User: The target is a CULT domain-containing protein from Alphaproteobacteria, possibly just one domain of it: MFDADQEISTGAETVEKPDDALYCAGCGHLVTRGRWAFAPEGGHTRICANPAGRMFTVICFLEAPGAADRGPPTDAFTWFAGHAWNFAHCRGCGDHLGWRYTSELDPPVFWGLIKDRLSSLPK

The starting design is a 91-residue minibinder: QIYLLSKEAFEKIKKIANSGEINDKELDFAFVILYEAMSYSELRKYLSKEDQEKLDKFLESYDEKSEEGRKEMREMLKILISVYKKLEKKQ

Backbone model:
């Protein structure tokens, strides 16, 4: 999990520590935070193709409180060996944000989210 | 952005939609494609309001272990195929 390198003083312009929030690009719902970034085998960011050849830039997180998983887990076409997945959606608007991955490994759960479906700026 | 299918993937979807049987691997493939494609507004605009409602309801309630779900999958795939045929004409 990466972390901010430096705290910003509040004296000059009342600046808090930089916000690491990541929002649903479609509706602005808070989905996850940079502090929960996670690097599974193959790295934190992976370019993945689904069975139809559609490419996703997938970024991985240990926590995604603004996402909800849907449907039964399956290992069909999994990009992460040893992991089953189901679809992950924005709790605010229901947009498809990526996948929730589960396994008997450590960590037992992580989230692979589609980079262009997240924004560092709220809408 | 438009959710494009390769020629091979589109032919596979057409085979599944018109098959008398759908095995579990075909069902998994079909569901992934249908689900992901229908998350893109650029494709959804080619749907009638009625078809959009049918698809949304199906994706919310889909049960892969149900024979009714397998029958409904074929109908949903035919709707998806019609969307891609409209896209081909515009290209």
């Amino acid at each position: 999990m990466f972390d901010a390198d430096q705290e910003i003083s509040t004296g000059a312009e009342t600046v808090e520590k930089p916000d690491d929030a990541l929002y649903c690009a479609g509706c602005g719902h808070l989905v996850t935070r940079g502090r929960w970034a996670f690097a599974p085998e193959g790295g934190h960011t992976r370019i993945c193709a689904n069975p139809a050849g559609r490419m996703f830039t997938v970024i991985c997180f240990l926590e995604a409180p603004g996402a909800a998983d849907r449907g039964p887990p399956t290992d069909a076409f999994t990009w992460f060996a040893g992991h089953a997945w189901n679809f992950a959606h924005c709790r605010g608007c229901g947009d498809h944000l990526g996948w929730r991955y589960t396994s008997e490994l450590d960590p037992p759960v992580f989230w692979g989210l589609i980079k262009d479906r997240l924004s560092s700026l709220p809408k | 952005q438009i959710y494009l299918l390769s020629k091979e993937a589109f032919e596979k979807i057409k085979k599944i939609a018109n098959s008398g049987e759908i095995n579990d691997k075909e069902l998994d493939f079909a569901f992934v494609i249908l689900y992901e494609a229908m998350s893109y507004s650029e494709l959804r605009k080619y749907l009638s309001k009625e078809d959009q409602e049918k698809l949304d309801k199906f994706l919310e309630s889909y049960d892969e272990k149900s024979e009714e779900g397998r029958k409904e999958m074929r109908e949903m795939l035919k709707i998806l195929i019609s969307v891609y045929k409209k896209l081909e004409k515009k290209q």

How does it sit on the target?

Reply: Mostly through its second helix. The structures here, like every change in binding, are computed rather than measured. Along that helix, Asp28, Phe29, Phe31, Val32 and Ile33 lie against the target's Pro51, Ala52, Ala76, Phe77, Trp85 and Phe87, a largely nonpolar surface. The binder's Tyr35 and Glu36 hydrogen-bond to the target's His89 and Asn50, respectively. Outside the helix, the binder's Tyr3 and Tyr40 both reach the target's Arg54.

User: Consider Asp28Glu in the binder. Does it raise, lower or preserve binding?

Reply: It lowers predicted binding. Asp28 rests against the target's Ala76 and Phe77. Glutamate keeps the charge and adds a methylene, which this design may not accommodate, but the mutant cannot be placed reliably enough to tell. The starting design remains the current lead.

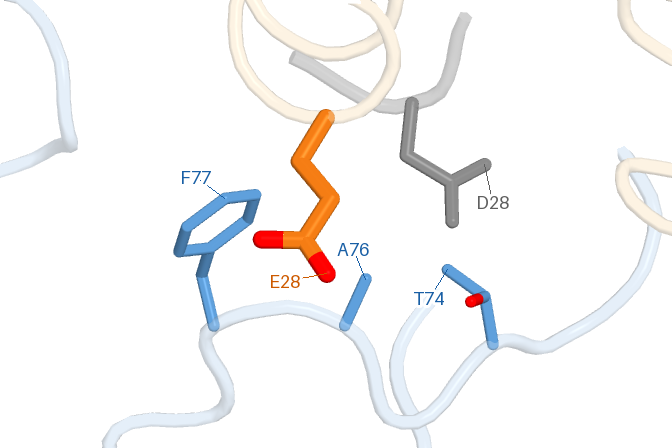
Asp28Glu near the target's Thr74, Ala76 and Phe77, with the old side chain gray, the new one orange and target residues blue. In every panel, a dashed line is a polar contact in that particular model; the text counts only contacts that most of the models share.

User: Would a mutant with Tyr3Asn and Ser6Ile outcompete the current lead?

Reply: No, it is predicted to lose. In the binder's opening loop, Tyr3 hydrogen-bonds to the target's Asn50 and leans on Arg54, while Ser6 only grazes Ala52. Asparagine lacks tyrosine's reach and ring, a plausible cost, but the mutant's position is uncertain and either mutation could be responsible.

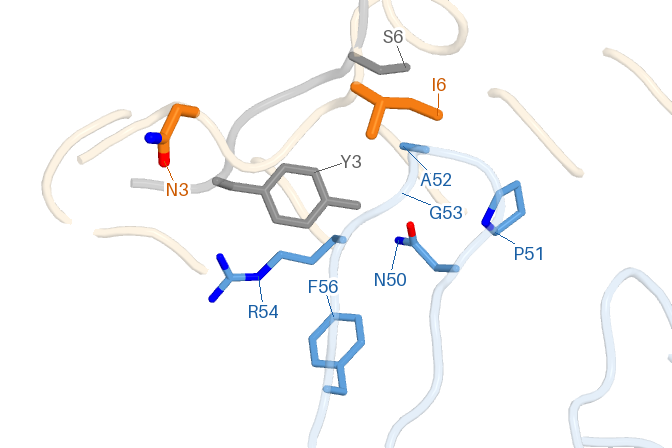
Tyr3Asn and Ser6Ile, overlaid on the earlier pose, near the target's Asn50, Ala52 and Arg54.

User: Explain briefly how Asp28Lys with Glu36Lys changes binding.

Reply: The pair severely erodes predicted binding. Both acids on the second helix become positive, and no dependable arrangement emerges. Glu36 normally hydrogen-bonds to the target's Asn50 and lies against Phe56 and Phe87. Lysine cannot accept a hydrogen bond and may be repelled by the target's nearby Arg54, though Asp28Lys could contribute too.

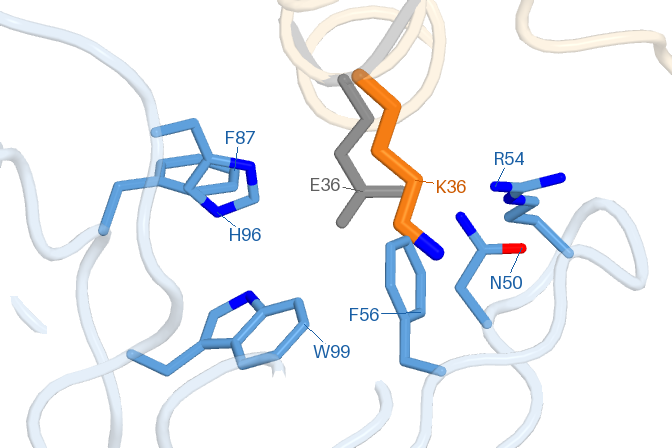
Glu36Lys, overlaid on the earlier pose, near the target's Asn50, Arg54, Phe56 and Phe87.

User: What do Val32Ile and Glu60Asp together do to binding?

Reply: They enhance predicted binding, and this mutant becomes the current lead. Val32 touches the target's Trp85, whereas isoleucine, one carbon larger, also reaches Pro51 and Phe77. The binder's Lys25 gains contact with Phe77 as well. Position 60, on the fourth helix, has no lasting contact before or after. Fuller nonpolar packing is the likelier explanation, although the mutations are not tested separately.

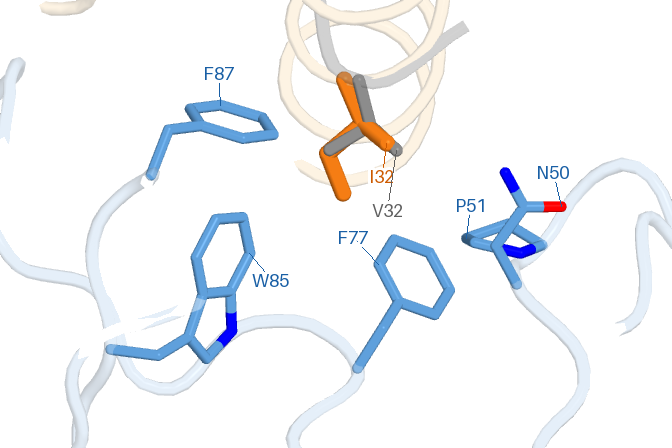
Val32Ile among the target's Pro51, Phe77 and Trp85.

User: With Phe31Met and Ile32Phe, what outcome would you anticipate?

Reply: A steep decline in predicted binding. In the current lead, Phe31 just brushes the target's Phe87, while Ile32 nestles among Pro51, Phe77 and Trp85. The mutant has no convincing placement. A rigid ring at 32 may be too bulky, and losing the ring at 31 may add to the damage.

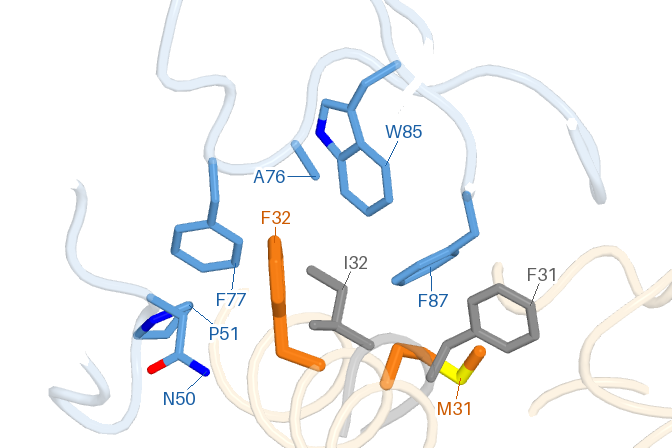
Phe31Met and Ile32Phe near the target's Pro51, Phe77, Trp85 and Phe87.

User: Consider Tyr3Met with Glu36Tyr. Does binding rise, fall or hold?

Reply: It is predicted to fall. Both original side chains hydrogen-bond to the target's Asn50. Methionine lacks the hydroxyl of Tyr3, and tyrosine puts a large neutral ring in place of the Glu36 carboxylate. Disrupted bonding to Asn50 is a reasonable guess, though the mutant's own contacts are unresolved.

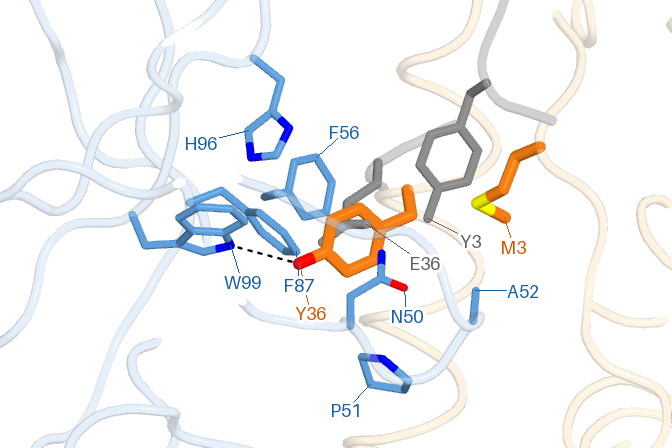
Tyr3Met and Glu36Tyr near the target's Asn50, Phe56 and Phe87.

User: Would Phe29Leu with Ile33Arg beat the current lead?

Reply: No, it is expected to lose heavily. The binder's Phe29 and Ile33 cover the target's Pro51 and Ala52, respectively, on a nonpolar stretch of loop. Leucine offers less surface, and arginine brings a charge that is costly to bury. Either could explain why the prediction settles on no clear binding mode.

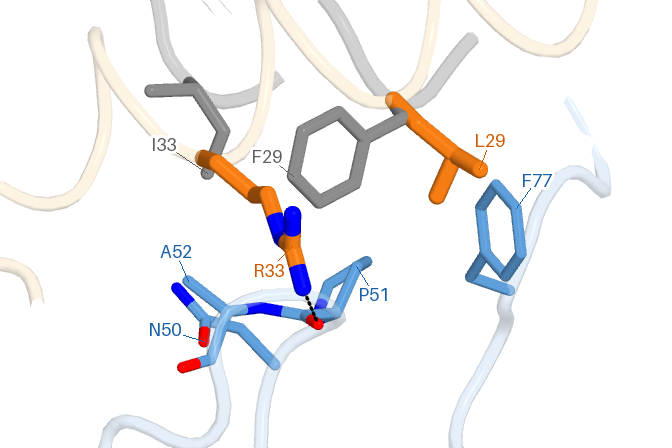
Phe29Leu and Ile33Arg beside the target's Pro51 and Ala52.

User: How does Glu36Gly change binding?

Reply: It sharply erodes predicted binding, leaving no trustworthy pose. Glycine removes the side chain that bonds to the target's Asn50 and rests on Phe87. It also tends to destabilize helices, so both the contacts and the helix carrying them may suffer.

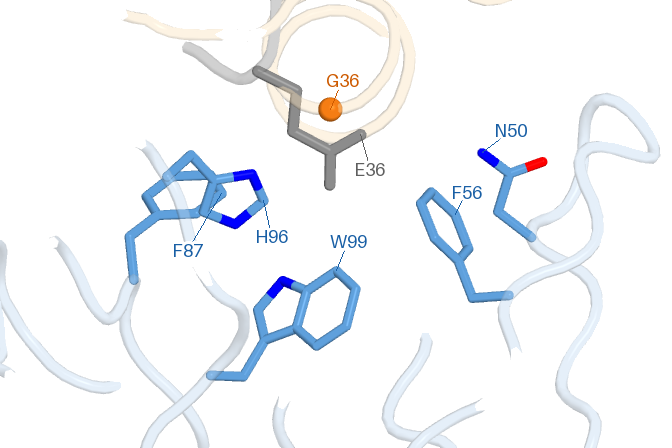
Glu36Gly near the target's Asn50, Phe87 and Trp99.

User: Explain what Phe31Leu with Ile32Phe does to binding.

Reply: It badly impairs predicted binding, and the binder's placement is again unclear. Leucine fares like methionine at 31 when paired with Ile32Phe. That casts suspicion on crowding against the target's Pro51, Phe77 and Trp85, but both mutants also give up Phe31, so the blame cannot be divided.

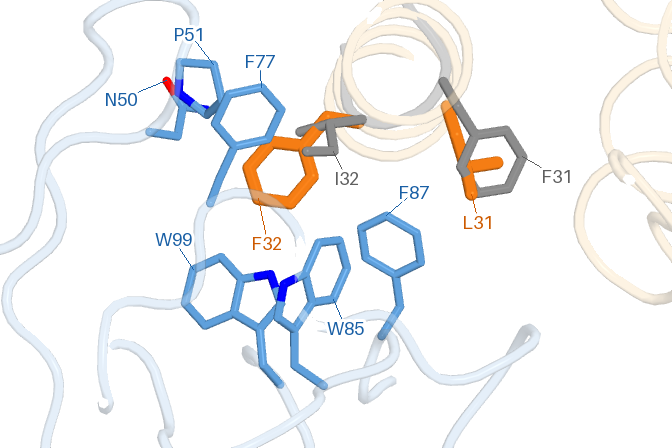
Phe31Leu and Ile32Phe near the target's Pro51, Phe77, Trp85 and Phe87.

User: What would you anticipate from Glu36Leu?

Reply: A large predicted decline, with no well-defined complex. Leucine favors helices and could in principle lie against the target's Phe87, but it cannot hydrogen-bond to Asn50. This suggests that position 36 needs more than helical stability and nonpolar bulk.

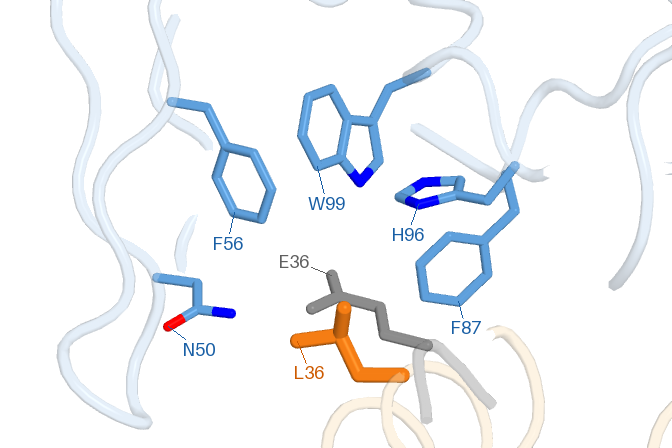
Glu36Leu near the target's Asn50, Phe56 and Phe87.

User: Does Glu36Met raise, lower or preserve binding?

Reply: It greatly lowers predicted binding, and the docking is uncertain. Methionine is unbranched and flexible, a closer match to glutamate's shape than leucine is. That points to the carboxylate, with its charge and its bond to the target's Asn50, as the missing ingredient.

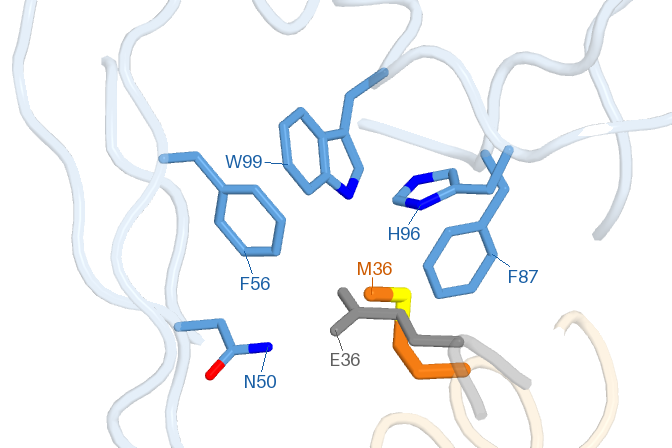
Glu36Met near the target's Asn50, Phe87 and Trp99.

User: Would the Tyr40Glu mutant outcompete the current lead?

Reply: Yes, by a wide predicted margin, so it becomes the current lead. Tyr40, on the third helix, hydrogen-bonds to the target's Arg117, whereas glutamate forms a salt bridge with Arg54. The binder's Tyr3 loses its hydrogen bond to Asn50 along the way. A negative charge probably suits this arginine-bearing edge of the site better than a neutral ring does.

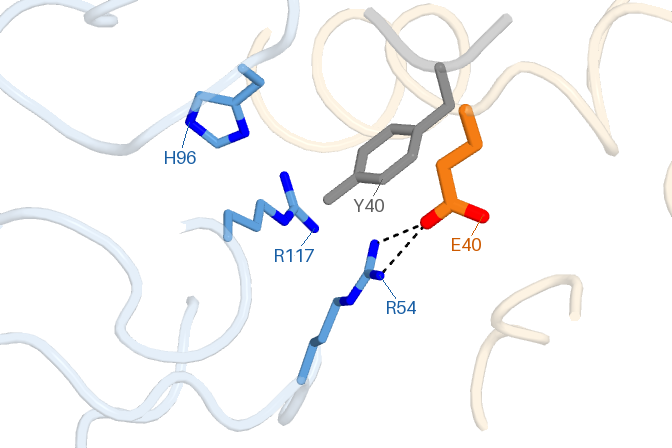
Tyr40Glu near the target's Arg54, His96 and Arg117.

User: Briefly, how does Tyr35Val change binding?

Reply: It erodes predicted binding considerably. Tyr35 lies against the target's Phe87 and His89 and hydrogen-bonds to the latter. Valine touches Phe87 and His96 but loses His89. The binder's Glu36 also lets go of Asn50 and Phe87, and Ile33 leaves Ala52. New contacts, including a salt bridge from Glu36 to the target's Arg54, evidently do not compensate. Tyrosine's long, polar-tipped side chain may help seat the whole helix.

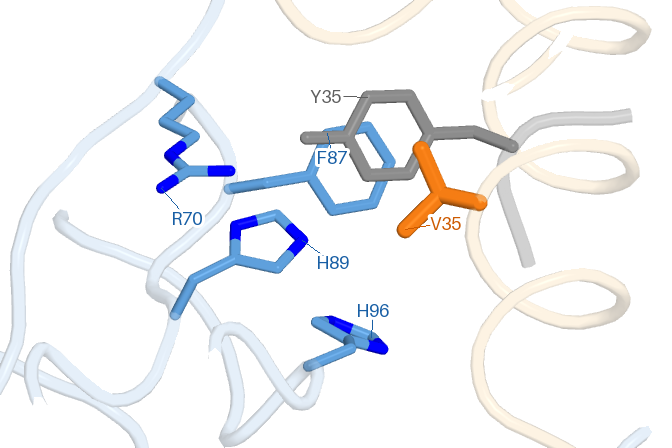
Tyr35Val beside the target's Phe87, His89 and His96.

User: What does Glu36Lys with Glu64Tyr do to binding?

Reply: It strongly impairs predicted binding, and no credible pose is found. Glu64 sits in a binder loop without any persistent target contact, while Glu36 engages the target's Asn50, Phe56 and Phe87. Charge reversal at 36 is the likelier cause, in keeping with the other replacements there.

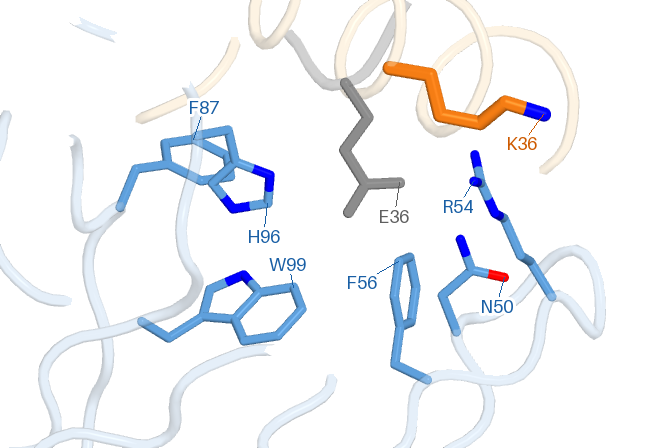
Glu36Lys near the target's Asn50, Arg54, Phe56 and Phe87.

User: If you tried Phe31Ala with Ile32Val, what would you anticipate?

Reply: A major drop in predicted binding. Alanine loses the contact Phe31 makes with the target's Phe87, and valine keeps Pro51 and Trp85 but falls short of Phe77. The binder's Phe29 and Ile33 also lose packing, and Tyr35 loses its hydrogen bond. Shrinking both side chains seems to loosen the helix, despite a new salt bridge between the binder's Asp60 and the target's Arg70.

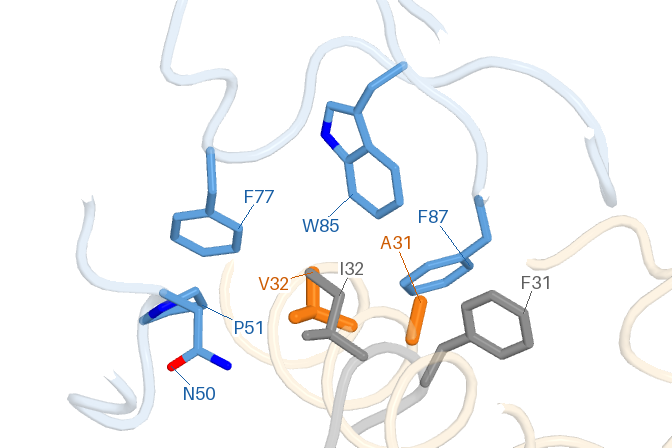
Phe31Ala and Ile32Val near the target's Pro51, Phe77, Trp85 and Phe87.

User: Consider Asp28Glu on the current lead. Does it raise, lower or preserve binding?

Reply: It raises predicted binding, making this mutant the current lead. Asp28 touches the target's Ala76 and Phe77, while the longer glutamate keeps Ala76 and hydrogen-bonds to Thr74. The binder shifts, and its Glu36 gains a hydrogen bond to the target's Trp99 and a backbone one with Arg54. The binder's Ile33 picks up Pro51 as Ile32 leaves it, and Ala9 and Phe29 lose Ala52. The same mutation sets the starting design back, so its value apparently depends on the mutations acquired since.

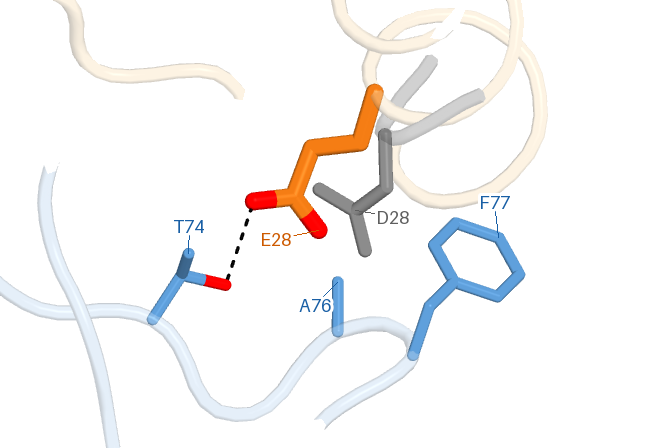
Asp28Glu beside the target's Thr74, Ala76 and Phe77.

User: Would Ser6Asn with Phe29Tyr outcompete the current lead?

Reply: No, it is predicted to lose by a long way. Asn6 hydrogen-bonds to the backbone of the target's Ala52, where serine has no stable contact, and Tyr29 adds Ala52 to the Pro51 and Phe77 contacts of Phe29. But the binder moves. Although Glu40 regains a salt bridge to the target's Arg54, Glu28 loses its bond to Thr74, Ile33 leaves Pro51, and Glu36 loses the backbone bond with Arg54. Those losses may outweigh the gains, and neither mutation can be singled out.

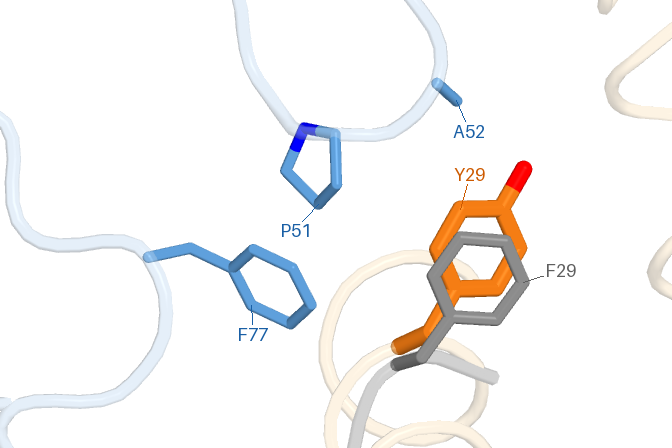
Phe29Tyr beside the target's Pro51, Ala52 and Phe77.

User: Which design is best overall?

Reply: The one carrying Asp28Glu, Val32Ile, Tyr40Glu and Glu60Asp, which is predicted to bind far better than the start: QIYLLSKEAFEKIKKIANSGEINDKELEFAFIILYEAMSESELRKYLSKEDQEKLDKFLDSYDEKSEEGRKEMREMLKILISVYKKLEKKQ

Its modelled interface is well defined. Glu40 now rests against the target's His89, so its earlier salt bridge may not be the whole reason it helps. On the fourth helix, Asp56 and Asp60 form salt bridges with the target's Arg70, and Leu59 lies against Arg70 and Phe87.

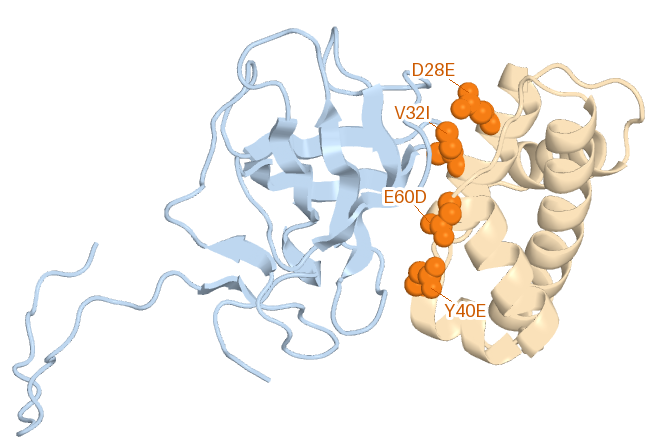
The final complex, with the target pale blue, the binder pale orange and side chains that differ from the start as orange spheres.

User: So what does this target want from a binder?

Reply: The predictions favor a helix with well-fitted nonpolar side chains: phenylalanine at 29 and 31 and isoleucine at 32 and 33, covering the target's Pro51, Ala52, Phe77, Trp85 and Phe87. Much of that evidence comes from paired mutations. The case is more direct for the binder's Tyr35, against the target's His89, and Glu36, bonded to Asn50 and Trp99.

Around that core they favor acids: glutamate at 40, aspartates facing the target's Arg70 and, once the other gains are in place, glutamate at 28 reaching Thr74. They disfavor glycine, nonpolar or positive residues at 36, valine at 35, and combinations that put a ring at 32, put arginine at 33, replace Tyr3 or shrink the core. Extra contacts appear to be of little use when they displace those the second helix already makes.